User: A glutamine near the end of a helix stands out in this site on the chemotaxis protein CheX from Tranquillimonas rosea. How do substitutions affect an antibody Fv that meets it?

Target sequence: MPDALLLSDRLDHAATAALHADLLARRGTALEVDGRKVTFLGTLAAQLLVSAKKTWAQDGLAFHITPSEDMAAQVDGLGLGEELLDGEAPR

Starting Fv: VH: QVQLVQSGAEVKKPGESVKVSCKASGYTFTDYGIHWVRQAPGQGLEWMGWIRTNTGETQYNEKFKGRVTITADKSTSTAYMELSSLRSEDTAVYYCARIGPDDAYWGQGTTVTVSS VL: DIQMTQSPSSLSASVGDRVTITCKASQNISNYLAWYQQKPGKAPKLLISSASTLQSGVPSRFSGSGSGTDFTLTISSLQPEDFATYFCQQLYKRPFTFGQGTKVEIK

Predicted starting complex, target first:
Amino acid sequence: MPDALLLSDRLDHAATAALHADLLARRGTALEVDGRKVTFLGTLAAQLLVSAKKTWAQDGLAFHITPSEDMAAQVDGLGLGEELLDGEAPR
Amino acid sequence: QVQLVQSGAEVKKPGESVKVSCKASGYTFTDYGIHWVRQAPGQGLEWMGWIRTNTGETQYNEKFKGRVTITADKSTSTAYMELSSLRSEDTAVYYCARIGPDDAYWGQGTTVTVSS
Amino acid sequence: DIQMTQSPSSLSASVGDRVTITCKASQNISNYLAWYQQKPGKAPKLLISSASTLQSGVPSRFSGSGSGTDFTLTISSLQPEDFATYFCQQLYKRPFTFGQGTKVEIK
């Protein structure tokens, strides 16, 4: 079972550099992102996750986020629900 | 409808180079990478490399190191694969493909024959 | 690189037979595996994505199962048009490697 990327509970400005490094380290491999612990999603972290989803699409690799309720609500509040949380579905 | 249309068959001599084109239509070319895969007669499929069409970043199968070059032209929505220093064992059908986790679109294939 | 090993390399079967083809990955690839059908002179056709998801327009007699390292393609009742070579491909990590292929011949 491949390791999921576990998001910290607060994805604020200070956490964004670590998230960026974690995503770069995982590039080139299909990725499950576990956001079930997230209570706060900062705008920079959200933008970074959107950028990552686009990068994985170019790579031809799966990229899927499992959000917490708080995270999903915050993504929706930023207007990013479809862009970020519409995961890959079976065809 | 997504389509990948490749250039026609080539006959080459050992030591020459071949450049195969792959024209994409039916989608935004710069949103998805292009892969190159070859198949020798009676054999399996061999991944050669990939290009990120929005930046030109590439990754190659180490078997082809130094002999394969993949490029993309955004203005014509066309990817290219060039294989140099051809040998008889490079005789194969060469495919371009848009490969993702849930779908795949393949060109029709380009037969390259290398003979003395 | 992740090695993909298919078995058998070829088989002969009668119309109506159940056919099973296996694919083994050299490391855990979760469910990131595709199955292709290829007929002579044609590009590969995607049958199954994500180990078990049947592609639109593919007959329901085709199914896929497995996760981790061991995967199976099953044709529940072989038809004459199923004469082809079948390949697995892993999509966990580039380079996207293929199995060697399984040639299915109809008796």
């Amino acid at each position: 079972m491949p390791d999921a990327l576990l998001l910290s509970d607060r994805l604020d400005h200070a956490a964004t550099a670590a998230l960026h490094a974690d995503l770069l380290a995982r590039r080139g491999t299909a990725l499950e992102v576990d956001g079930r612990k997230v209570t706060f999603l900062g705008t920079l972290a959200a933008q970074l996750l959107v950028s990552a989803k686009k990068t994985w699409a170019q790579d031809g690799l799966a990229f899927h986020i499992t959000p917490s309720e708080d995270m999903a609500a915050q993504v929706d509040g930023l207007g990013l629900g479809e862009e970020l949380l519409d995961g890959e579905a079976p065809r | 409808q997504v389509q990948l249309v490749q250039s026609g068959a080539e006959v080459k001599k050992p030591g020459e180079s071949v450049k195969v084109s792959c024209k994409a239509s039916g989608y935004t070319f710069t949103d998805y990478g292009i892969h190159w895969v070859r198949q020798a007669p009676g054999q399996g499929l061999e991944w050669m490399g990939w290009i990120r069409t929005n930046t030109g970043e590439t990754q190659y199968n180490e078997k082809f190191k130094g002999r394969v070059t993949i490029t993309a032209d955004k203005s014509t929505s066309t990817a290219y694969m060039e294989l140099s220093s051809l040998r008889s064992e490079d005789t194969a059908v060469y495919y371009c493909a848009r490969i993702g986790p849930d779908d795949a679109y393949w060109g029709q294939g380009t037969t390259v024959t290398v003979s003395s | 690189d992740i090695q993909m090993t298919q078995s058998p390399s070829s088989l002969s079967a009668s119309v109506g037979d159940r056919v099973t083809i296996t694919c083994k990955a050299s490391q855990n690839i979760s469910n990131y595996l595709a199955w292709y059908q290829q007929k002579p002179g044609k590009a590969p056709k995607l049958l199954i994505s994500s180990a078990s998801t049947l592609q639109s327009g593919v007959p329901s007699r085709f199914s896929g199962s497995g996760s981790g390292t061991d995967f199976t393609l099953t044709i529940s009742s072989l038809q004459p048009e199923d004469f082809a070579t079948y390949f697995c491909q892993q999509l966990y990590k580039r380079p996207f490697t293929f199995g060697q292929g399984t040639k299915v011949e109809i008796k």

Model: All structures and binding outcomes here come from computation, not experiment. That glutamine is Q58, and the site includes neighboring loops and the N-terminus. Numbering runs sequentially along each chain. Antibody residues carry VH or VL; all others are the target's. Each step is compared with the parent sequence, the best design so far.

User: VH T30, in CDR-H1, hydrogen-bonds to Q58 through its backbone. Is the VH T30->Q variant a weaker or stronger partner?

Model: Apparently neither, by prediction. Glutamine keeps the backbone bond, which probably needs no particular side chain. The parent sequence stands.

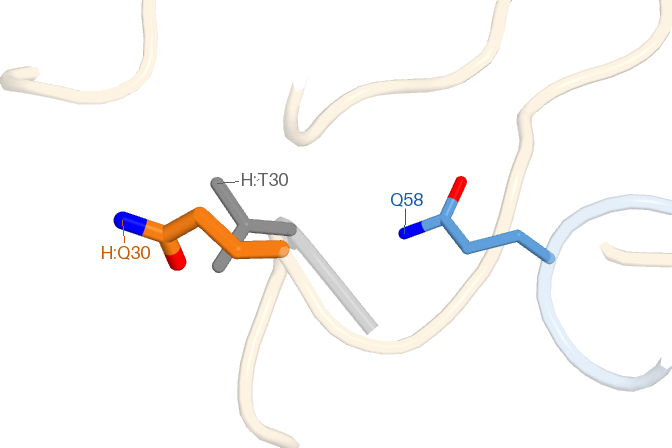
VH T30->Q beside Q58, with the old side chain gray, the new one orange and target residues blue. Each close-up shows one of several predicted models, with close polar atoms joined by dashes; the text follows the consensus of the predictions, so the two can differ.

User: VH W50 bonds to the Q58 backbone and rests on D59, while VH P101, in CDR-H3, lies against L61 and A62. If the binder carried VH T30->Q/W50->L/P101->F, would binding get stronger?

Model: Yes, it is predicted to, and this becomes the parent sequence. VH Q30 keeps its backbone bond, and VH L50 retains only the D59 contact. VH F101 touches A62 and H64 and bonds backbone to backbone with G60. VL R94 also leaves the like-charged R27. The changes come together, so none can take sole credit.

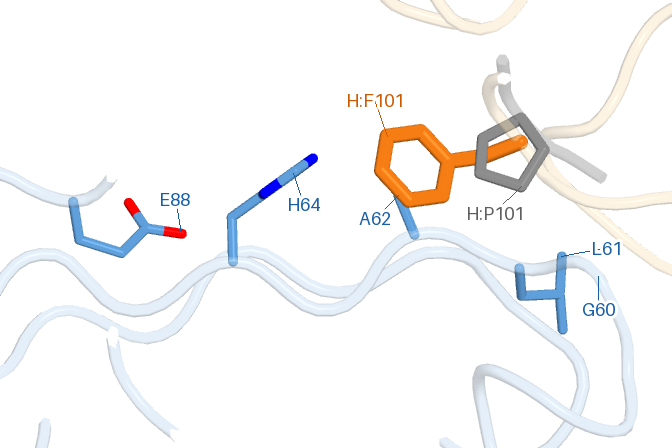
VH P101->F with G60, L61, A62 and H64.

User: VH N54 touches Q58, VH F101 meets G60, A62 and H64, and VL Y32 covers A30 and A62 while hydrogen-bonding to E32. Does VH N54->E/F101->E with VL Y32->F weaken binding?

Model: No, predicted binding looks unaffected, so none is kept. VH E54 only grazes Q58, VH E101 trades the G60 bond for one to H64, and VL F32 loses E32 but reaches M1. VH G33 and VH T53 also lose bonds to Q58. Gains and losses may cancel.

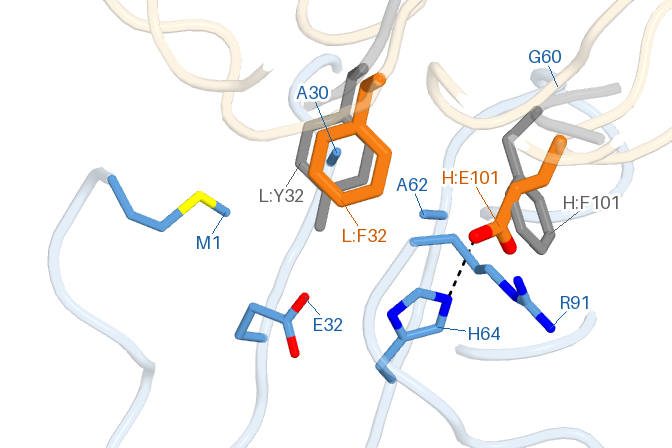
VL Y32->F and VH F101->E with M1, A30, E32, G60, A62 and H64.

User: VH T53, in CDR-H2, bonds to Q58 through both backbone and side chain. Will the target be bound less tightly after VH T53->H?

Model: Yes, less tightly in the prediction, so threonine stays. Histidine keeps only the backbone bond, and VH G33 loses a bond to Q58 while VH N54 gains one. The previous step tolerates similar losses, so the ring's bulk may be the problem.

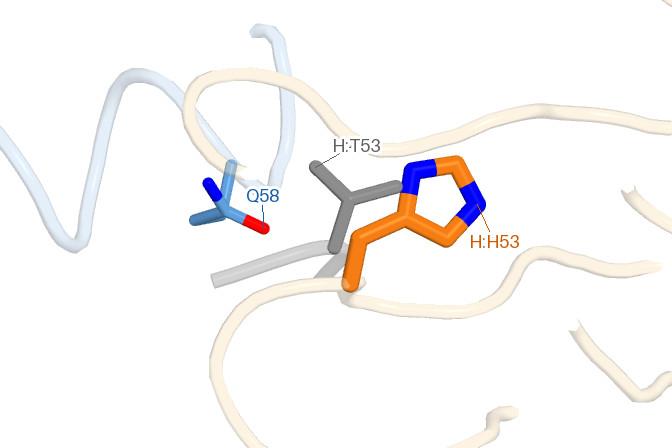
VH T53->H next to Q58.

User: VH N54 lies against Q58, VL S30 against P2, and VL F96 against G60 and L61. Is VH N54->D with VL S30->A/F96->A a weaker or stronger partner?

Model: Neither, the model suggests, and the parent sequence holds. VH D54 and VL A30 preserve their contacts, but VL A96 no longer reaches the target. VH R52 exchanges a salt bridge with D59 for a hydrogen bond to T55. Such rearrangement may offset the missing ring.

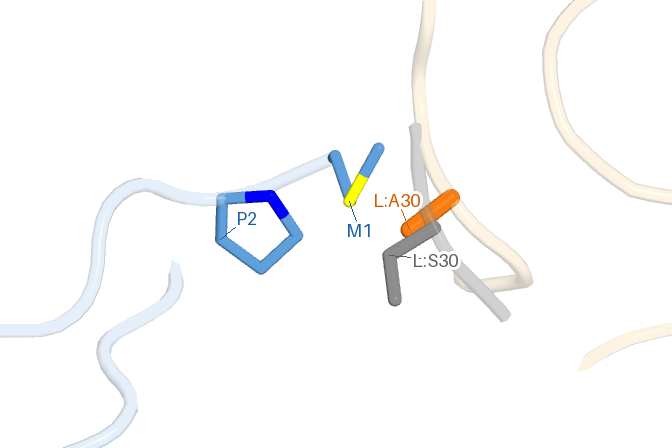
VL S30->A near M1 and P2.

User: VH G100, in CDR-H3, only brushes G60. With VH G100->S, would binding get stronger?

Model: Yes, the computed binding strengthens, and serine is carried forward. It settles against G60, VH H35 gains a bond to the D59 backbone, and VH N54 gains one to Q58 as VH G33 loses one. A small side chain plausibly fills the space beside the target's glycine and steadies the loop.

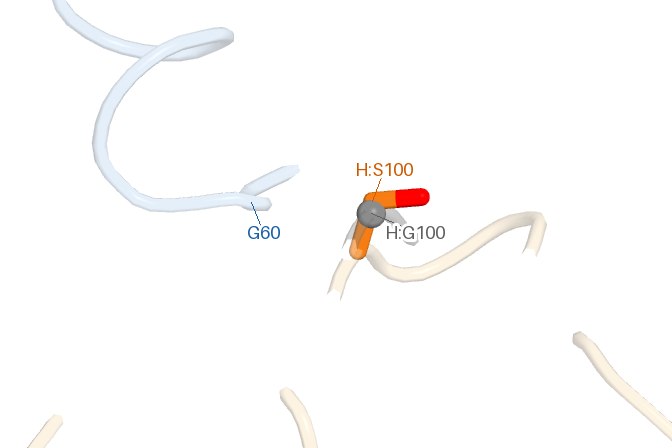
VH G100->S beside G60.

User: VH D31 bonds to Q58 through its backbone. Does VH D31->Y weaken binding?

Model: No, it looks unaffected in the model, and aspartate stays. Tyrosine keeps the bond and reaches P90 and R91, but VH H35 and VH L50 let go of D59. Contact with the target's possibly mobile tail may be worth little.

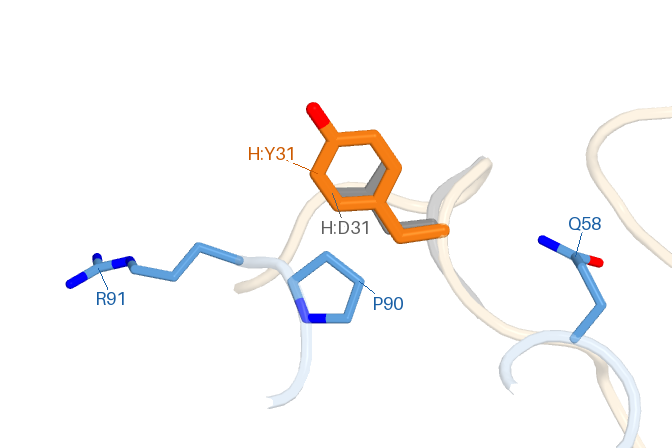
VH D31->Y with Q58, P90 and R91.

User: Will the target be bound less tightly if that same backbone-bonded residue changes by VH D31->E?

Model: No, about equally tightly by prediction, so it is not kept. The Q58 bond persists with aspartate, tyrosine and glutamate alike, suggesting that the backbone does the work here.

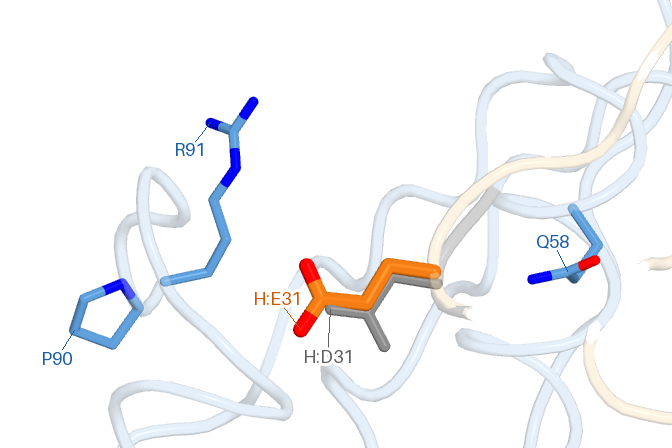
VH D31->E with Q58, P90 and R91.

User: VH F101 now touches L61 and A62 and bonds to the G60 backbone. Is the reversal VH F101->P a weaker or stronger partner?

Model: Apparently neither, as modelled, and phenylalanine remains. Proline lacks the backbone bond but fits against G60, L61 and A62. VH S100 leaves G60, VH H35 loses its D59 bond, and the salt bridge from VH E57 to R27 goes. The contacts don't explain this tolerance, but phenylalanine seems inessential in this parent sequence.

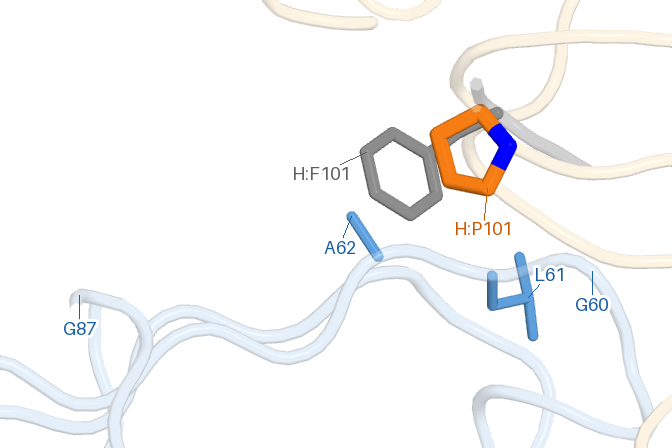
VH F101->P with G60, L61 and A62.

User: VL R94, in CDR-L3, rests on G28 and pairs with its backbone. If the binder carried VL R94->L, would binding get stronger?

Model: Yes, it is expected to, giving a new parent sequence. Leucine keeps the backbone bond and nestles against D59 and L61, while VL F96 gains contact with G60. A few VH contacts lapse. A nonpolar side chain probably suits L61, and it removes a positive charge from the neighborhood of R27.

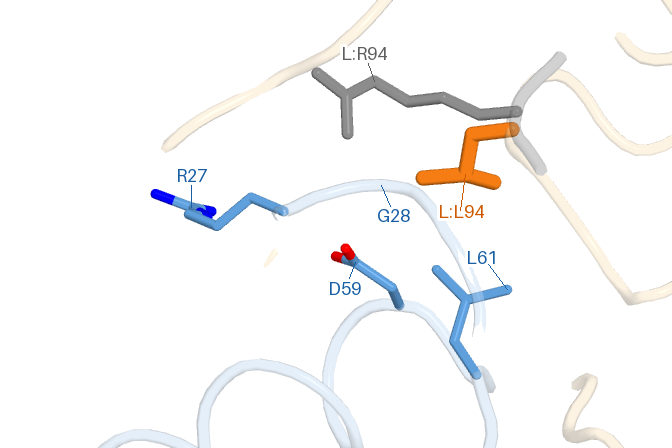
VL R94->L with R27, G28, D59 and L61.

User: VH Y32 skims A57 and Q58, VL Y32 meets A30, A62 and E32, and VL L94 touches G28, D59 and L61. Does VH Y32->L with VL Y32->F/L94->V weaken binding?

Model: No, computed binding is about level, and none is adopted. VH L32 rests on A57, VL F32 loses only the E32 bond, and VL V94 keeps leucine's contacts. Nonpolar packing largely survives, which may be enough.

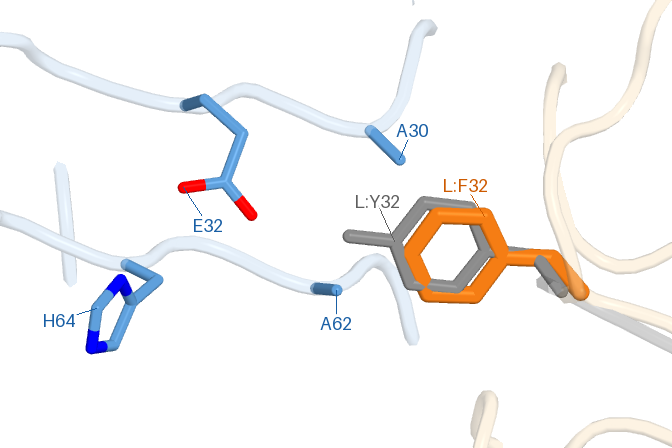
VL Y32->F with A30, E32, A62 and H64.

User: VH G33, in CDR-H1, bonds backbone to backbone with Q58. Will the target be bound less tightly after VH G33->P?

Model: Yes, the model has it bound less tightly, so glycine stays. Proline touches Q58 without bonding, and VH H35 and VH N54 lose their bonds to D59 and Q58, respectively. Its ring removes the backbone NH and constrains the loop, either of which could be responsible.

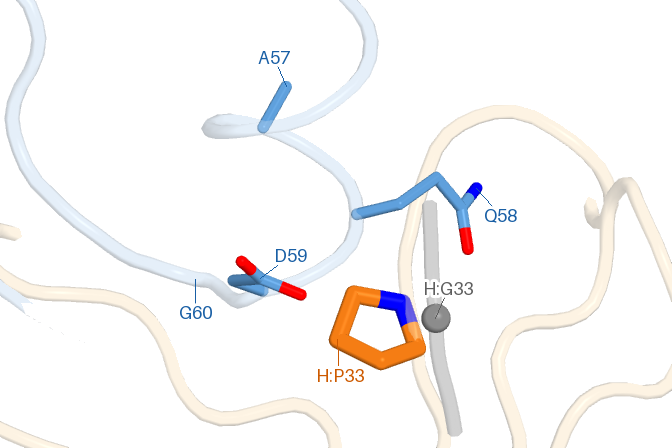
VH G33->P with A57, Q58, D59 and G60.

User: At that same glycine pairing with Q58, is VH G33->L a weaker or stronger partner?

Model: Neither, it appears from the prediction, and it is not retained. Leucine preserves the backbone pairing and touches D59. VH N54 gains a bond, while VH D31 and VH H35 lose theirs. There seems to be room for a side chain, which points to proline's backbone as its drawback.

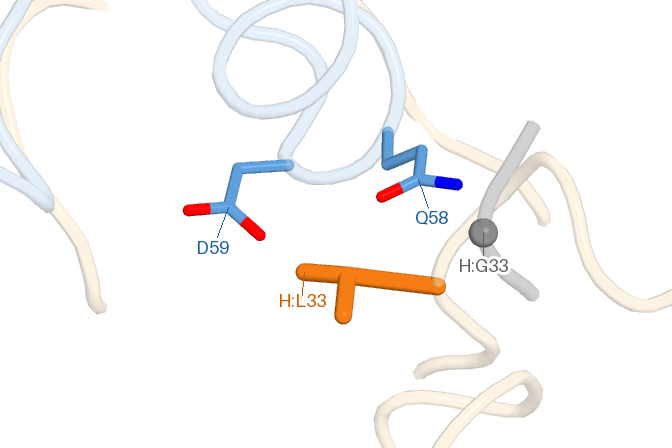
VH G33->L with Q58 and D59.

User: VH Y32 hardly reaches A57 and Q58, VH H35 bonds to the D59 backbone, and VL Y92 lies on P2, T29 and A30, pairing with the A30 backbone. Would VH Y32->F/H35->G with VL Y92->F strengthen binding?

Model: No, predicted binding stays about the same, as does the parent sequence. VH F32 touches R91, VH G35 has no lasting contact, and VL F92 does everything tyrosine does. That hydroxyl and the histidine's bond both seem dispensable in this combination.

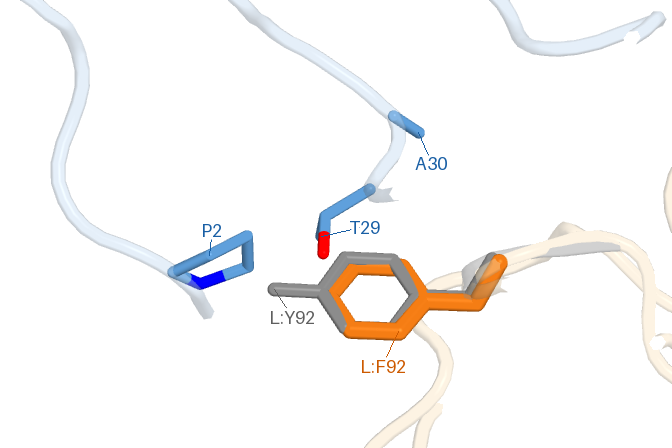
VL Y92->F with P2, T29 and A30.

User: VL L94 bonds to G28 and sits against D59 and L61. Does VL L94->V alone weaken binding?

Model: No, modelled binding looks unaffected, and leucine stays. Valine makes the same contacts, and VL F96 also reaches D59. Either branched nonpolar side chain appears to fit.

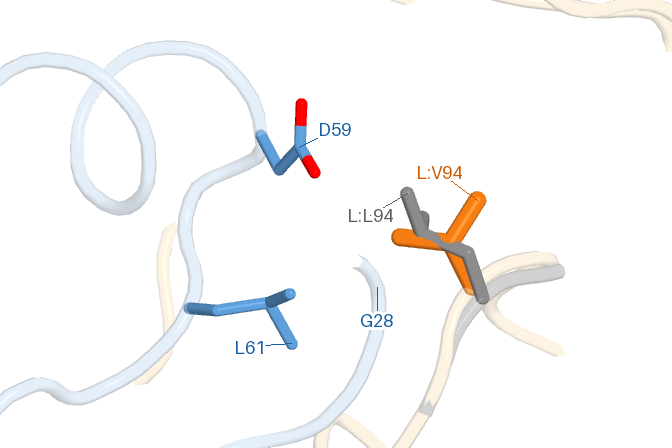
VL L94->V with G28, D59 and L61.

User: VH N54 touches Q58 and bonds to it through the backbone, VL N28 grazes M1, and VL S30 rests on P2. Will the target be bound less tightly after VH N54->H with VL N28->T/S30->N?

Model: No, about as tightly in the model, so these are set aside. VH H54 still touches Q58 without the bond. VL T28 and VL N30 make no stable contact, and VL Y92 trades P2 for a bond to D3. The N-terminal contacts are probably peripheral.

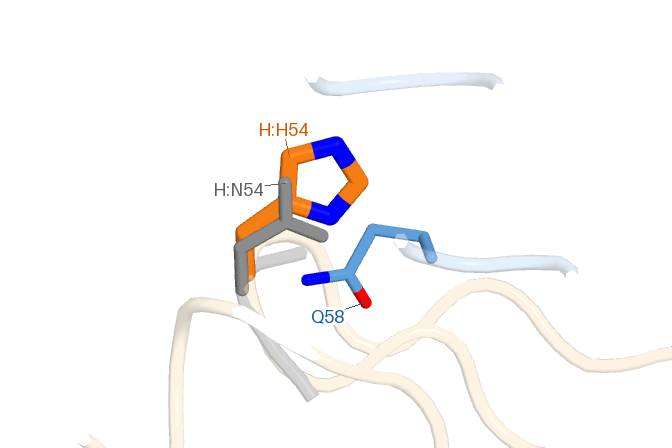
VH N54->H beside Q58.

User: VL Y32, in CDR-L1, covers A30 and A62 and bonds to E32. Is VL Y32->F alone a weaker or stronger partner?

Model: Apparently neither, by prediction, and tyrosine stays. Phenylalanine covers both alanines without the E32 bond, so the hydroxyl likely adds little.

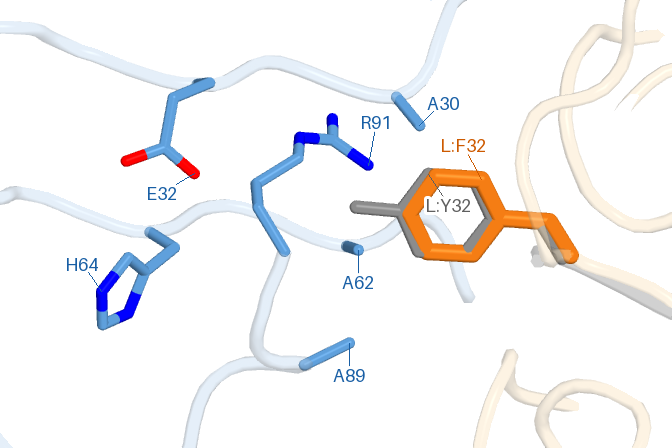
VL Y32->F with A30, E32, A62 and H64.

User: Which design is best overall, and what does this target want?

Model: The best carries VH T30->Q/W50->L/G100->S/P101->F and VL R94->L. It is predicted to bind far better than the start, with a confidently modelled interface.

Final Fv: VH: QVQLVQSGAEVKKPGESVKVSCKASGYTFQDYGIHWVRQAPGQGLEWMGLIRTNTGETQYNEKFKGRVTITADKSTSTAYMELSSLRSEDTAVYYCARISFDDAYWGQGTTVTVSS VL: DIQMTQSPSSLSASVGDRVTITCKASQNISNYLAWYQQKPGKAPKLLISSASTLQSGVPSRFSGSGSGTDFTLTISSLQPEDFATYFCQQLYKLPFTFGQGTKVEIK

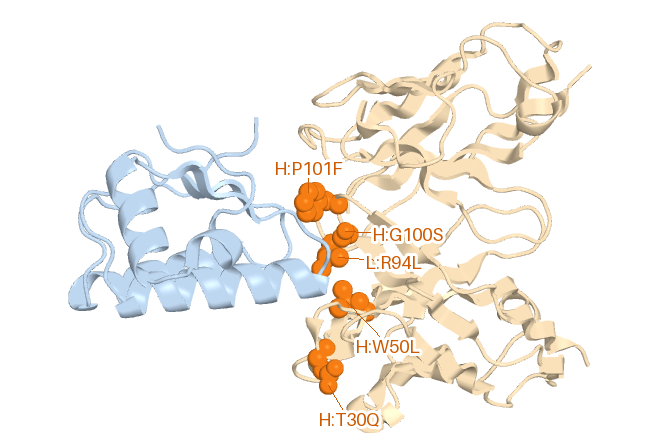
The final complex, with the target pale blue, the binder pale orange and side chains that differ from the start as orange spheres.

The predictions favor surrounding Q58 with backbone hydrogen bonds from VH 30, 31, 33, 53 and 54. Side chains can vary at most of these, but VH 53 prefers small, polar threonine to histidine. Nearby, VH R52 pairs with D59 and VH E57 with R27, though each salt bridge can lapse without clear predicted cost.

The clearest single preferences lie along D59 to L61: serine over glycine at VH 100, and a branched nonpolar residue over arginine at VL 94. Aromatic rings at VL 32 and VL 92 cover the patch around A30 and appear not to need their hydroxyls, while VH 101 accepts phenylalanine or proline against A62.

Extra reach toward the target's C-terminal tail brings no predicted gain. The predictions favor avoiding proline at VH 33, histidine at VH 53 and arginine at VL 94.